# Designing a minibinder for a DUF2796 protein

How can a pair of helices grip a surface where small nonpolar side chains lie among charged ones? Nonpolar patches favor being covered, but a covered charge needs a partner to replace the water it loses. This is the problem posed by our target, a DUF2796 domain-containing protein from Cupriavidus, whose site includes strands dotted with alanines, acidic residues and an arginine.

Target sequence: MYSLLPRLLSAIALVATTLAGHAHAAEPHVHGQATLDVAVEGPVLSIALASPLDNVFGFERLPRTDAERAKVRQATATLRDGAALFRPSPEADCRLEAAQVHFGKLHHGLTGEGEAPHGQPQAGHQHADLDADYRFRCARPEALRSLEVRVFRLFPGVSRIAAQLAAETRQSGATLTPAQPRLRW

Starting binder, 65 residues: MSEEEKERRREEYDMEAFRLYRRMLRIIDRLAPGLSPAEVAEARLIAFQIYAALKKIADELIENQ

In silico complex, binder last:
Amino acid sequence: MYSLLPRLLSAIALVATTLAGHAHAAEPHVHGQATLDVAVEGPVLSIALASPLDNVFGFERLPRTDAERAKVRQATATLRDGAALFRPSPEADCRLEAAQVHFGKLHHGLTGEGEAPHGQPQAGHQHADLDADYRFRCARPEALRSLEVRVFRLFPGVSRIAAQLAAETRQSGATLTPAQPRLRW
Amino acid sequence: MSEEEKERRREEYDMEAFRLYRRMLRIIDRLAPGLSPAEVAEARLIAFQIYAALKKIADELIENQ
Repeated sequence: MYSLLPRLLSAIALVATTLAGHAHAAEPHVHGQATLDVAVEGPVLSIALASPLDNVFGFERLPRTDAERAKVRQATATLRDGAALFRPSPEADCRLEAAQVHFGKLHHGLTGEGEAPHGQPQAGHQHADLDADYRFRCARPEALRSLEVRVFRLFPGVSRIAAQLAAETRQSGATLTPAQPRLRW
Repeated sequence: MSEEEKERRREEYDMEAFRLYRRMLRIIDRLAPGLSPAEVAEARLIAFQIYAALKKIADELIENQ
């Protein structure tokens, strides 16, 4: 019985990865822009933030100075503090349970975690992105109606967020800005 | 299994399921120019249903350990 879960998850993942091989175009790497995917299932609120590293560090390479290293440390700590970045409806009484921040190909060089990069040195400018995932648990999920996004305040390099929401009975999208930083559903 | 270990595994599986869901959404967005709006909406709904089902299955398997 317990051996079926890994097989089912592997089969679903295999289908998803074969579909990925047919993609023809990717969104441009646009500085100032980020994406936010929000899903609500039962008491769990899941949030994914994706952004060019430039939006949060001001550069897309390893830091070269002590000031740049300090900025990376500060930004990383802020990105891991999901309760400072995202404020769900207070009445829902949501608490952050997990945060995972990954800096793509620069992750090992920035954090010392994961596998060191292999392969050829790359000439010229390279784009690098962050992916941050957050899991909140809400004591009163029936009261969850909105999400205030404080990313703009904490990372002024982000000027627009393309947000998508999925919940049991609702699917929607919105463009968030510093003037309109709240996703409602 | 202890309740603490069950909760850690739920967090781990929930995070992984959500990352897979997000990857499905990115694929759907890239394919969307070749699909009707109705097909895009249906694909997004199916992706969410798969995500919700994975969480439910994982919860049941963890609870039975």

Nothing here has been assayed; all structures and effects on binding are model predictions. Every mutation is in the binder, and each design is made from and compared with the parent sequence, meaning the best one so far.

## 1. M15->F

Problem: How does M15->F look for predicted binding?

Solution: Promising: modelled binding improves. In helix 1, M15 lies against target A98, Q100, D133 and R135. Phenylalanine keeps these neighbors and adds target A99 and Y134, so its flat ring probably covers the strands more fully. F15 enters the parent sequence.

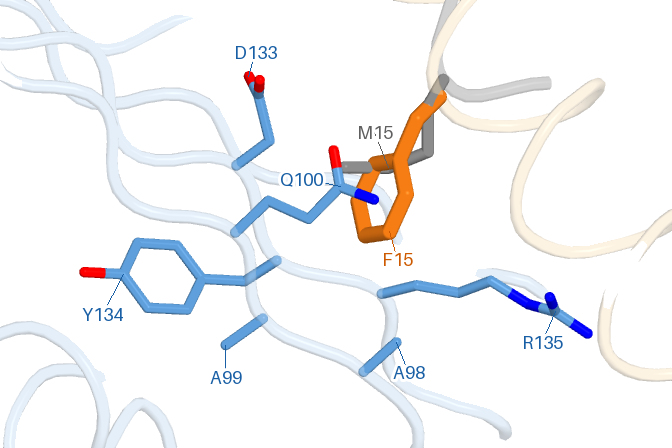
M15->F beside target A98, A99, Q100, D133, Y134 and R135, with the old side chain gray, the new one orange and target residues blue. These views use one predicted model apiece and draw its polar contacts as dashes; the text follows the consensus of the predictions, so the two can differ.

## 2. E11->L

Problem: Is the E11->L design predicted to bind better or worse than the parent sequence?

Solution: Better. One turn before F15, binder E11 rests on target A98, whose methyl group offers a charge nothing. Leucine touches both A98 and target R135. A nonpolar side chain plausibly suits this spot, even though binder E7 loses its salt bridge to R135. L11 is kept.

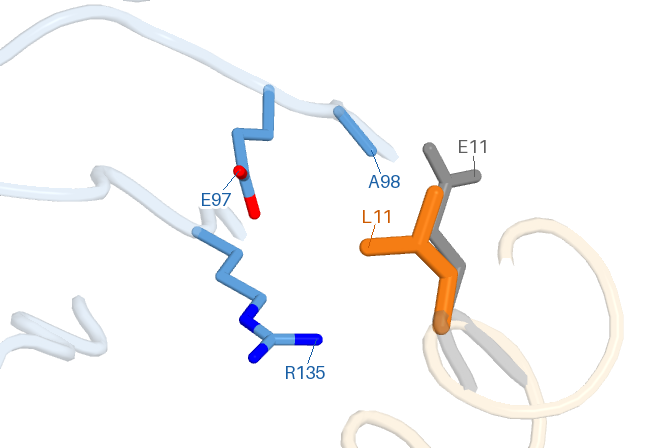
E11->L near target E97, A98 and R135, with the old binder overlaid on the new pose.

## 3. R19->K

Problem: Predict the direction in which R19->K shifts affinity.

Solution: Neither direction; predicted affinity is about the same. Binder R19 hydrogen-bonds to target Q100 and forms a salt bridge with target D133, whereas lysine only grazes them. Those bonds may add little, or the retained charge may suffice. The parent sequence keeps R19.

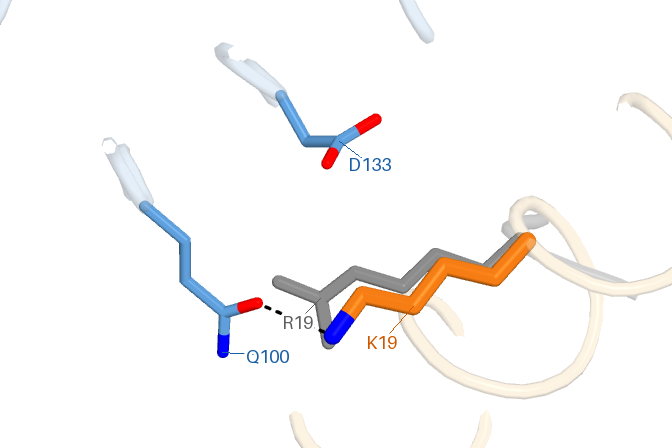
R19->K beside target Q100 and D133.

## 4. F15->M, R44->N, F48->L

Problem: Is the design with F15->M, R44->N and F48->L expected to bind less well than the parent sequence?

Solution: Yes, far less well by prediction. In the parent sequence, F15 covers the target patch around A98. On helix 2, R44 hydrogen-bonds to target Q164 and the Q171 backbone, while F48 meets target V40, E41 and A166 through E168. The mutant has no reliable placement, so its contacts cannot be read. Removing both rings may be costly, but no mutation can be singled out. None is kept.

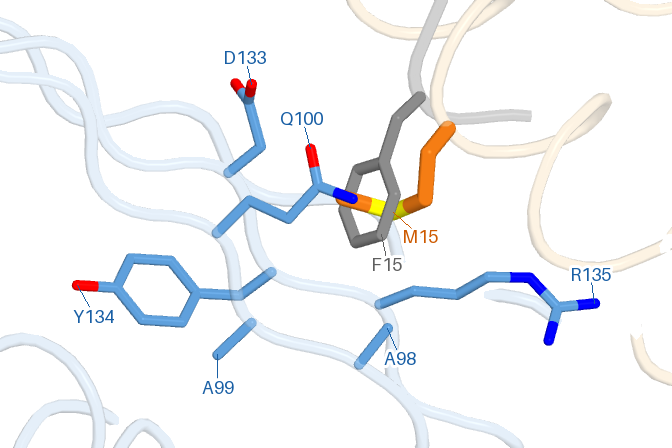
F15->M with target A98, A99, Q100, D133, Y134 and R135.

## 5. F18->L, R30->L, L54->K

Problem: How does the combination of F18->L, R30->L and L54->K look for predicted binding?

Solution: Very poor; modelled binding deteriorates sharply. Binder F18 spans target D37, A39, S46, I47 and A48. Leucine gives up D37 and A39 and meets target D133 instead. Binder R30 loses its salt bridge to target E27, and position 54 only skims the target with either residue. Reduced coverage at 18 is a plausible cause, though untested alone. The parent sequence stands.

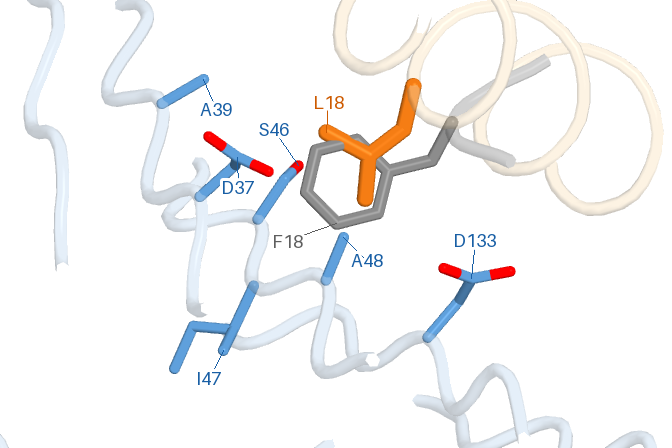
F18->L among target D37, A39, S46, I47, A48 and D133.

## 6. R26->K

Problem: Is the R26->K design predicted to bind better or worse than the parent sequence?

Solution: Much worse. Binder R26 touches target E27 and forms a salt bridge with target D37. Lysine pairs with target D131 instead, and binder F18 and R22 both lose close contact with D37. Arginine's longer reach and broad charged tip may organize this region in a way that charge alone cannot. R26 stays.

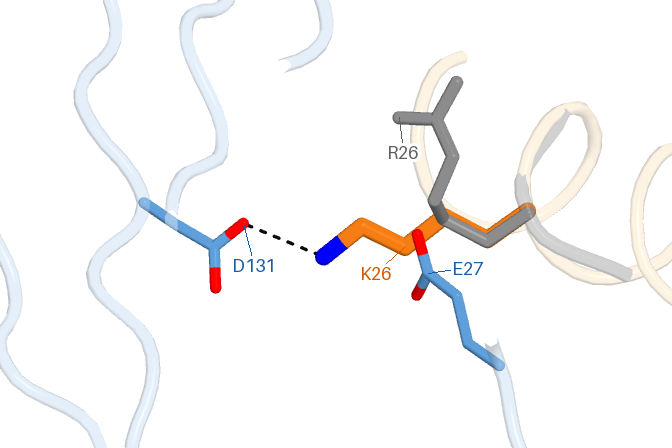
R26->K with target E27 and D131, with the old binder overlaid on the new pose.

## 7. L11->F

Problem: Predict the direction in which L11->F shifts affinity.

Solution: Steeply downward, according to the model. Phenylalanine keeps leucine's contacts with target A98 and R135 and also reaches target E97. The contacts do not clearly explain the drop, though a bulky ring beside a carboxylate may fit poorly. L11 stays.

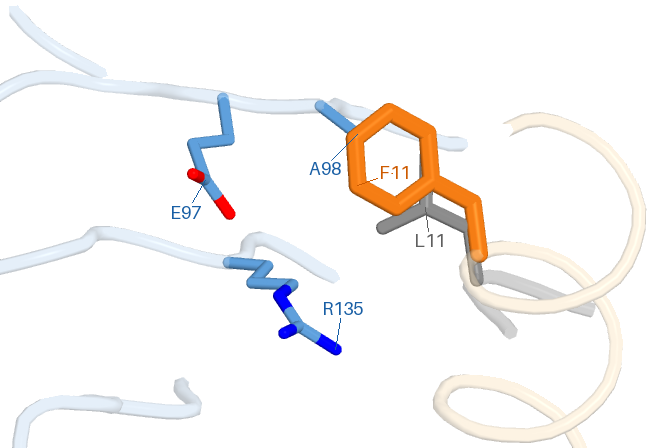
L11->F beside target E97, A98 and R135.

## 8. R22->Y

Problem: Is the R22->Y design expected to bind less well than the parent sequence?

Solution: Yes, predicted binding is far weaker. From helix 1, R22 lies against target A48 and forms salt bridges with target D37, D131 and D133. Tyrosine instead touches target D37, A39 and A166 and hydrogen-bonds to the V38 and A166 backbone, and the binder shifts position. These neutral bonds apparently cannot replace a positive charge in the acidic cluster. R22 stays.

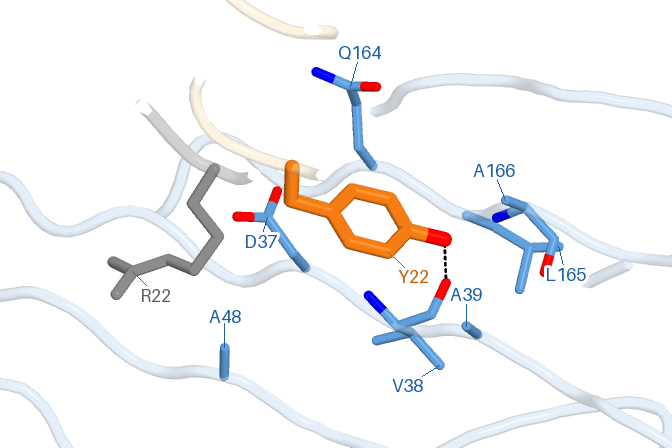
R22->Y with target D37, V38, A39, A48, Q164, L165 and A166.

## 9. L11->I

Problem: How does L11->I look for predicted binding?

Solution: Promising, with modelled binding improved. Leucine touches target A98 and R135. Isoleucine here keeps only R135, while binder E7 regains its salt bridge to that arginine. The contacts leave the gain uncertain in origin, but the results for glutamate, leucine, phenylalanine and isoleucine together suggest that a medium aliphatic side chain fits best. I11 joins the parent sequence.

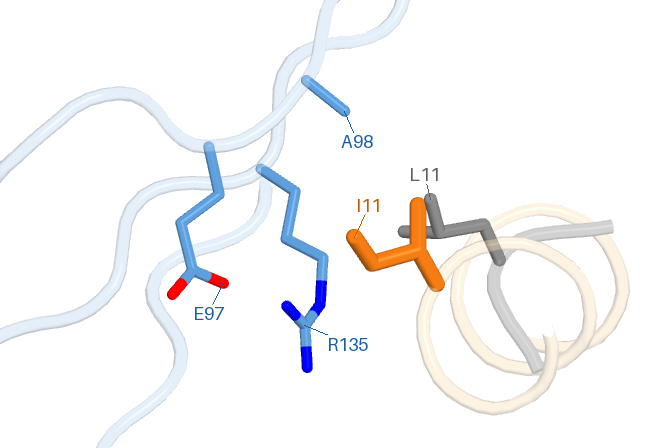
L11->I beside target E97, A98 and R135.

## 10. E7->K

Problem: Is the E7->K design predicted to bind better or worse than the parent sequence?

Solution: Neither; about the same. Early in helix 1, E7 pairs with target R135 but also sits near the like charge of target E97. Lysine makes no lasting contact, so the lost attraction and relieved repulsion may cancel. E7 is retained.

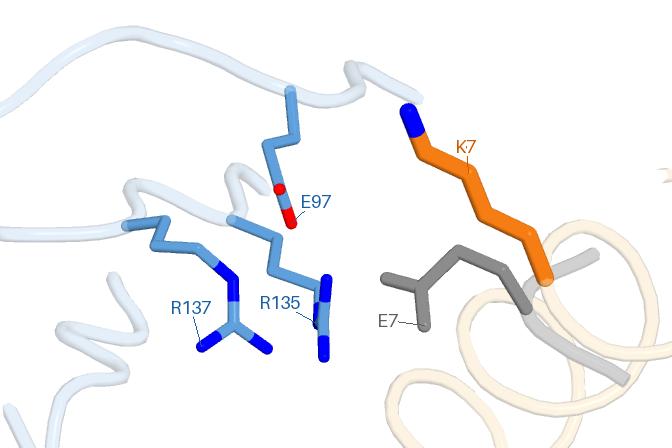
E7->K near target E97, R135 and R137.

## 11. I46->L

Problem: Predict the direction in which I46->L shifts affinity.

Solution: Neither way; computed affinity is essentially unchanged. At this helix 2 position, neither residue touches the target consistently, so exchanging similar nonpolar side chains probably leaves the interface alone. I46 remains.

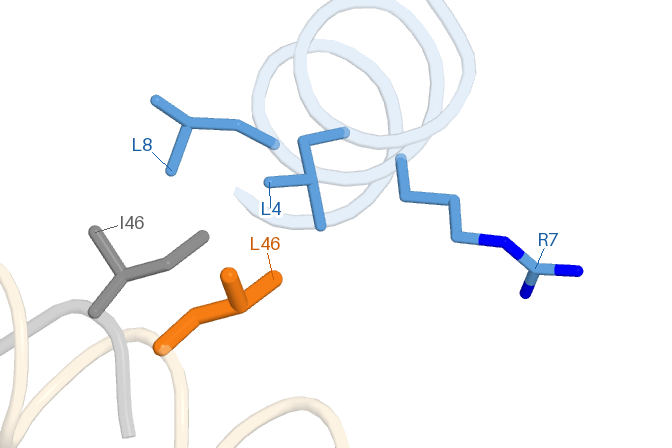
I46->L with target L4, R7 and L8.

## 12. Y51->R

Problem: Is the Y51->R design expected to bind less well than the parent sequence?

Solution: Yes, less well in the model. Binder Y51 hydrogen-bonds to target S46. Arginine preserves that bond and adds a salt bridge to target E41. However, binder F48 loses target V40, binder A52 loses E41, and binder K55 ends up near the like charge of target R135. These costs seem to outweigh the new pairing, and Y51 stays.

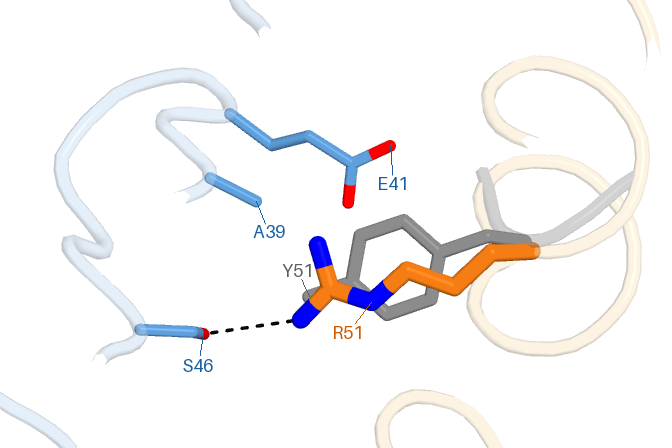
Y51->R with target A39, E41 and S46, with the old binder overlaid on the new pose.

## 13. Y21->W, L45->T, F48->V

Problem: How does the combination of Y21->W, L45->T and F48->V look for predicted binding?

Solution: Very poor, with a large predicted loss. Binder Y21 only brushes target A39 and A166, while tryptophan settles against those and target D37 and V38. Position 45 remains marginal beside target Q171. Valine at 48 gives up the ring's close fit to target V40 and A166 through E168, and the binder moves. Either the larger residue at 21 or the smaller one at 48 could drive this; the effects are not separated. Nothing is carried forward.

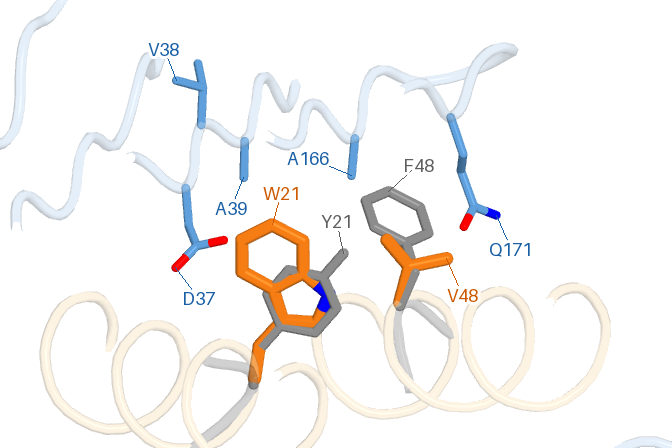
F48->V and Y21->W with target D37, V38, A39, A166 and Q171, with the old binder overlaid on the new pose.

## 14. L45->A, F48->Y, K55->M

Problem: Is the design with L45->A, F48->Y and K55->M predicted to bind better or worse than the parent sequence?

Solution: Better. Tyrosine at 48 preserves the ring's contacts with target A166 through E168 and adds hydrogen bonds to the backbone of target V40 and E168. Methionine at 55 forfeits lysine's salt bridge to target E41 but lies against both E41 and target V44. Position 45 still hardly reaches target Q171. The new hydroxyl and the nonpolar contact could each help, but credit belongs to the set, and all three mutations are kept.

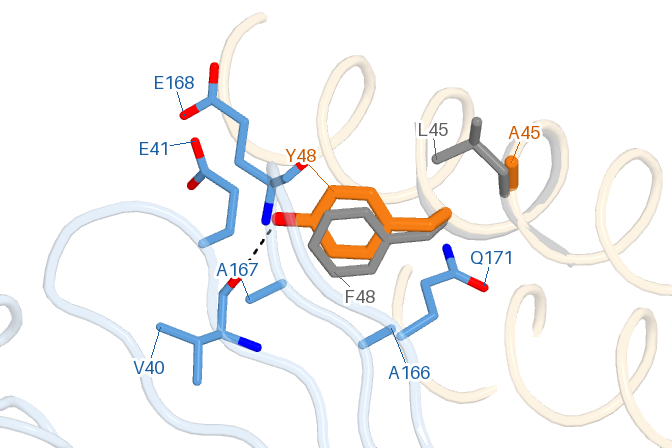
F48->Y and L45->A with target V40, E41, A166, A167, E168 and Q171, with the old binder overlaid on the new pose.

## 15. F18->Y

Problem: Predict the direction in which F18->Y shifts affinity.

Solution: Downward; predicted affinity drops sharply. Tyrosine keeps phenylalanine's contacts with target A39, S46, I47 and A48 and hydrogen-bonds to the backbone of target D37 and A48. Meanwhile, binder R22 loses its snug contact with D37, and binder F15 loses target A99. The hydroxyl may crowd its neighbors or cost more to strip of water than its bonds repay. F18 stays.

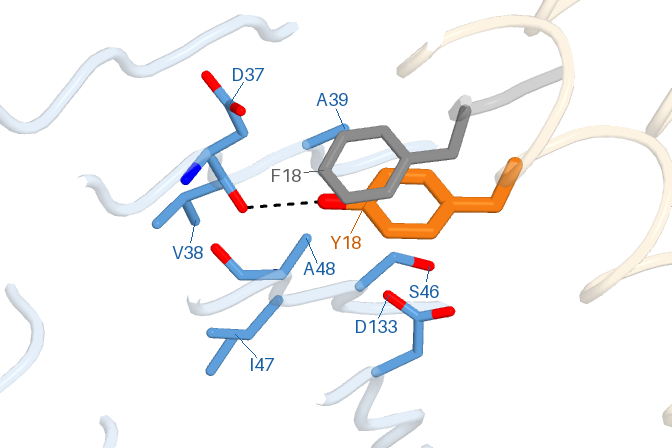
F18->Y among target D37, V38, A39, S46, I47, A48 and D133.

## What the target wants

Design 14 is the best overall, carrying E11->I, M15->F, L45->A, F48->Y and K55->M. It is predicted to bind far better than the starting binder, and its interface is modelled with confidence.

Final sequence: MSEEEKERRRIEYDFEAFRLYRRMLRIIDRLAPGLSPAEVAEARAIAYQIYAALMKIADELIENQ

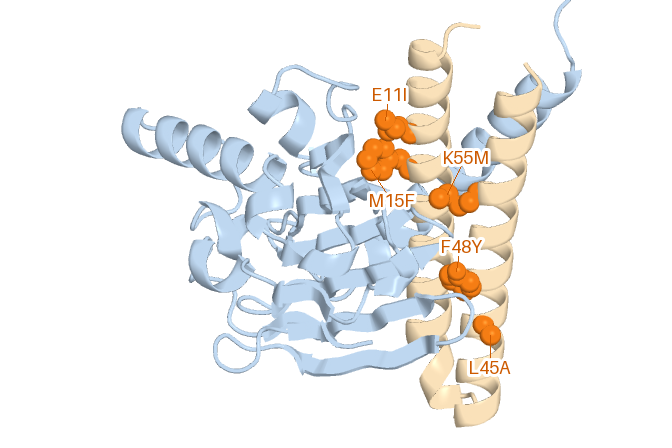
The final complex, with the target pale blue, the binder pale orange and side chains that differ from the start as orange spheres.

On helix 1, the predictions favor isoleucine at 11, beside target A98 and R135, and phenylalanines at 15 and 18 lying across the target's strands. They favor arginine at 22 for the target's D37, D131 and D133 cluster, and at 26 for D37. On helix 2, they favor tyrosine at 51 near target S46. Tyrosine at 48, beside target A166 through E168, and methionine at 55, beside target V44, are favored as a set with binder A45. Binder positions 7, 19 and 46 tolerate the substitutions tried.

The predictions argue against phenylalanine at 11, tyrosine at 18 or 22, lysine at 26 and arginine at 51. Smaller side chains at 18 or 48 are also suspect, though tried only in combination. An added hydrogen bond or salt bridge appears to be a poor trade when it disturbs the neighboring contacts.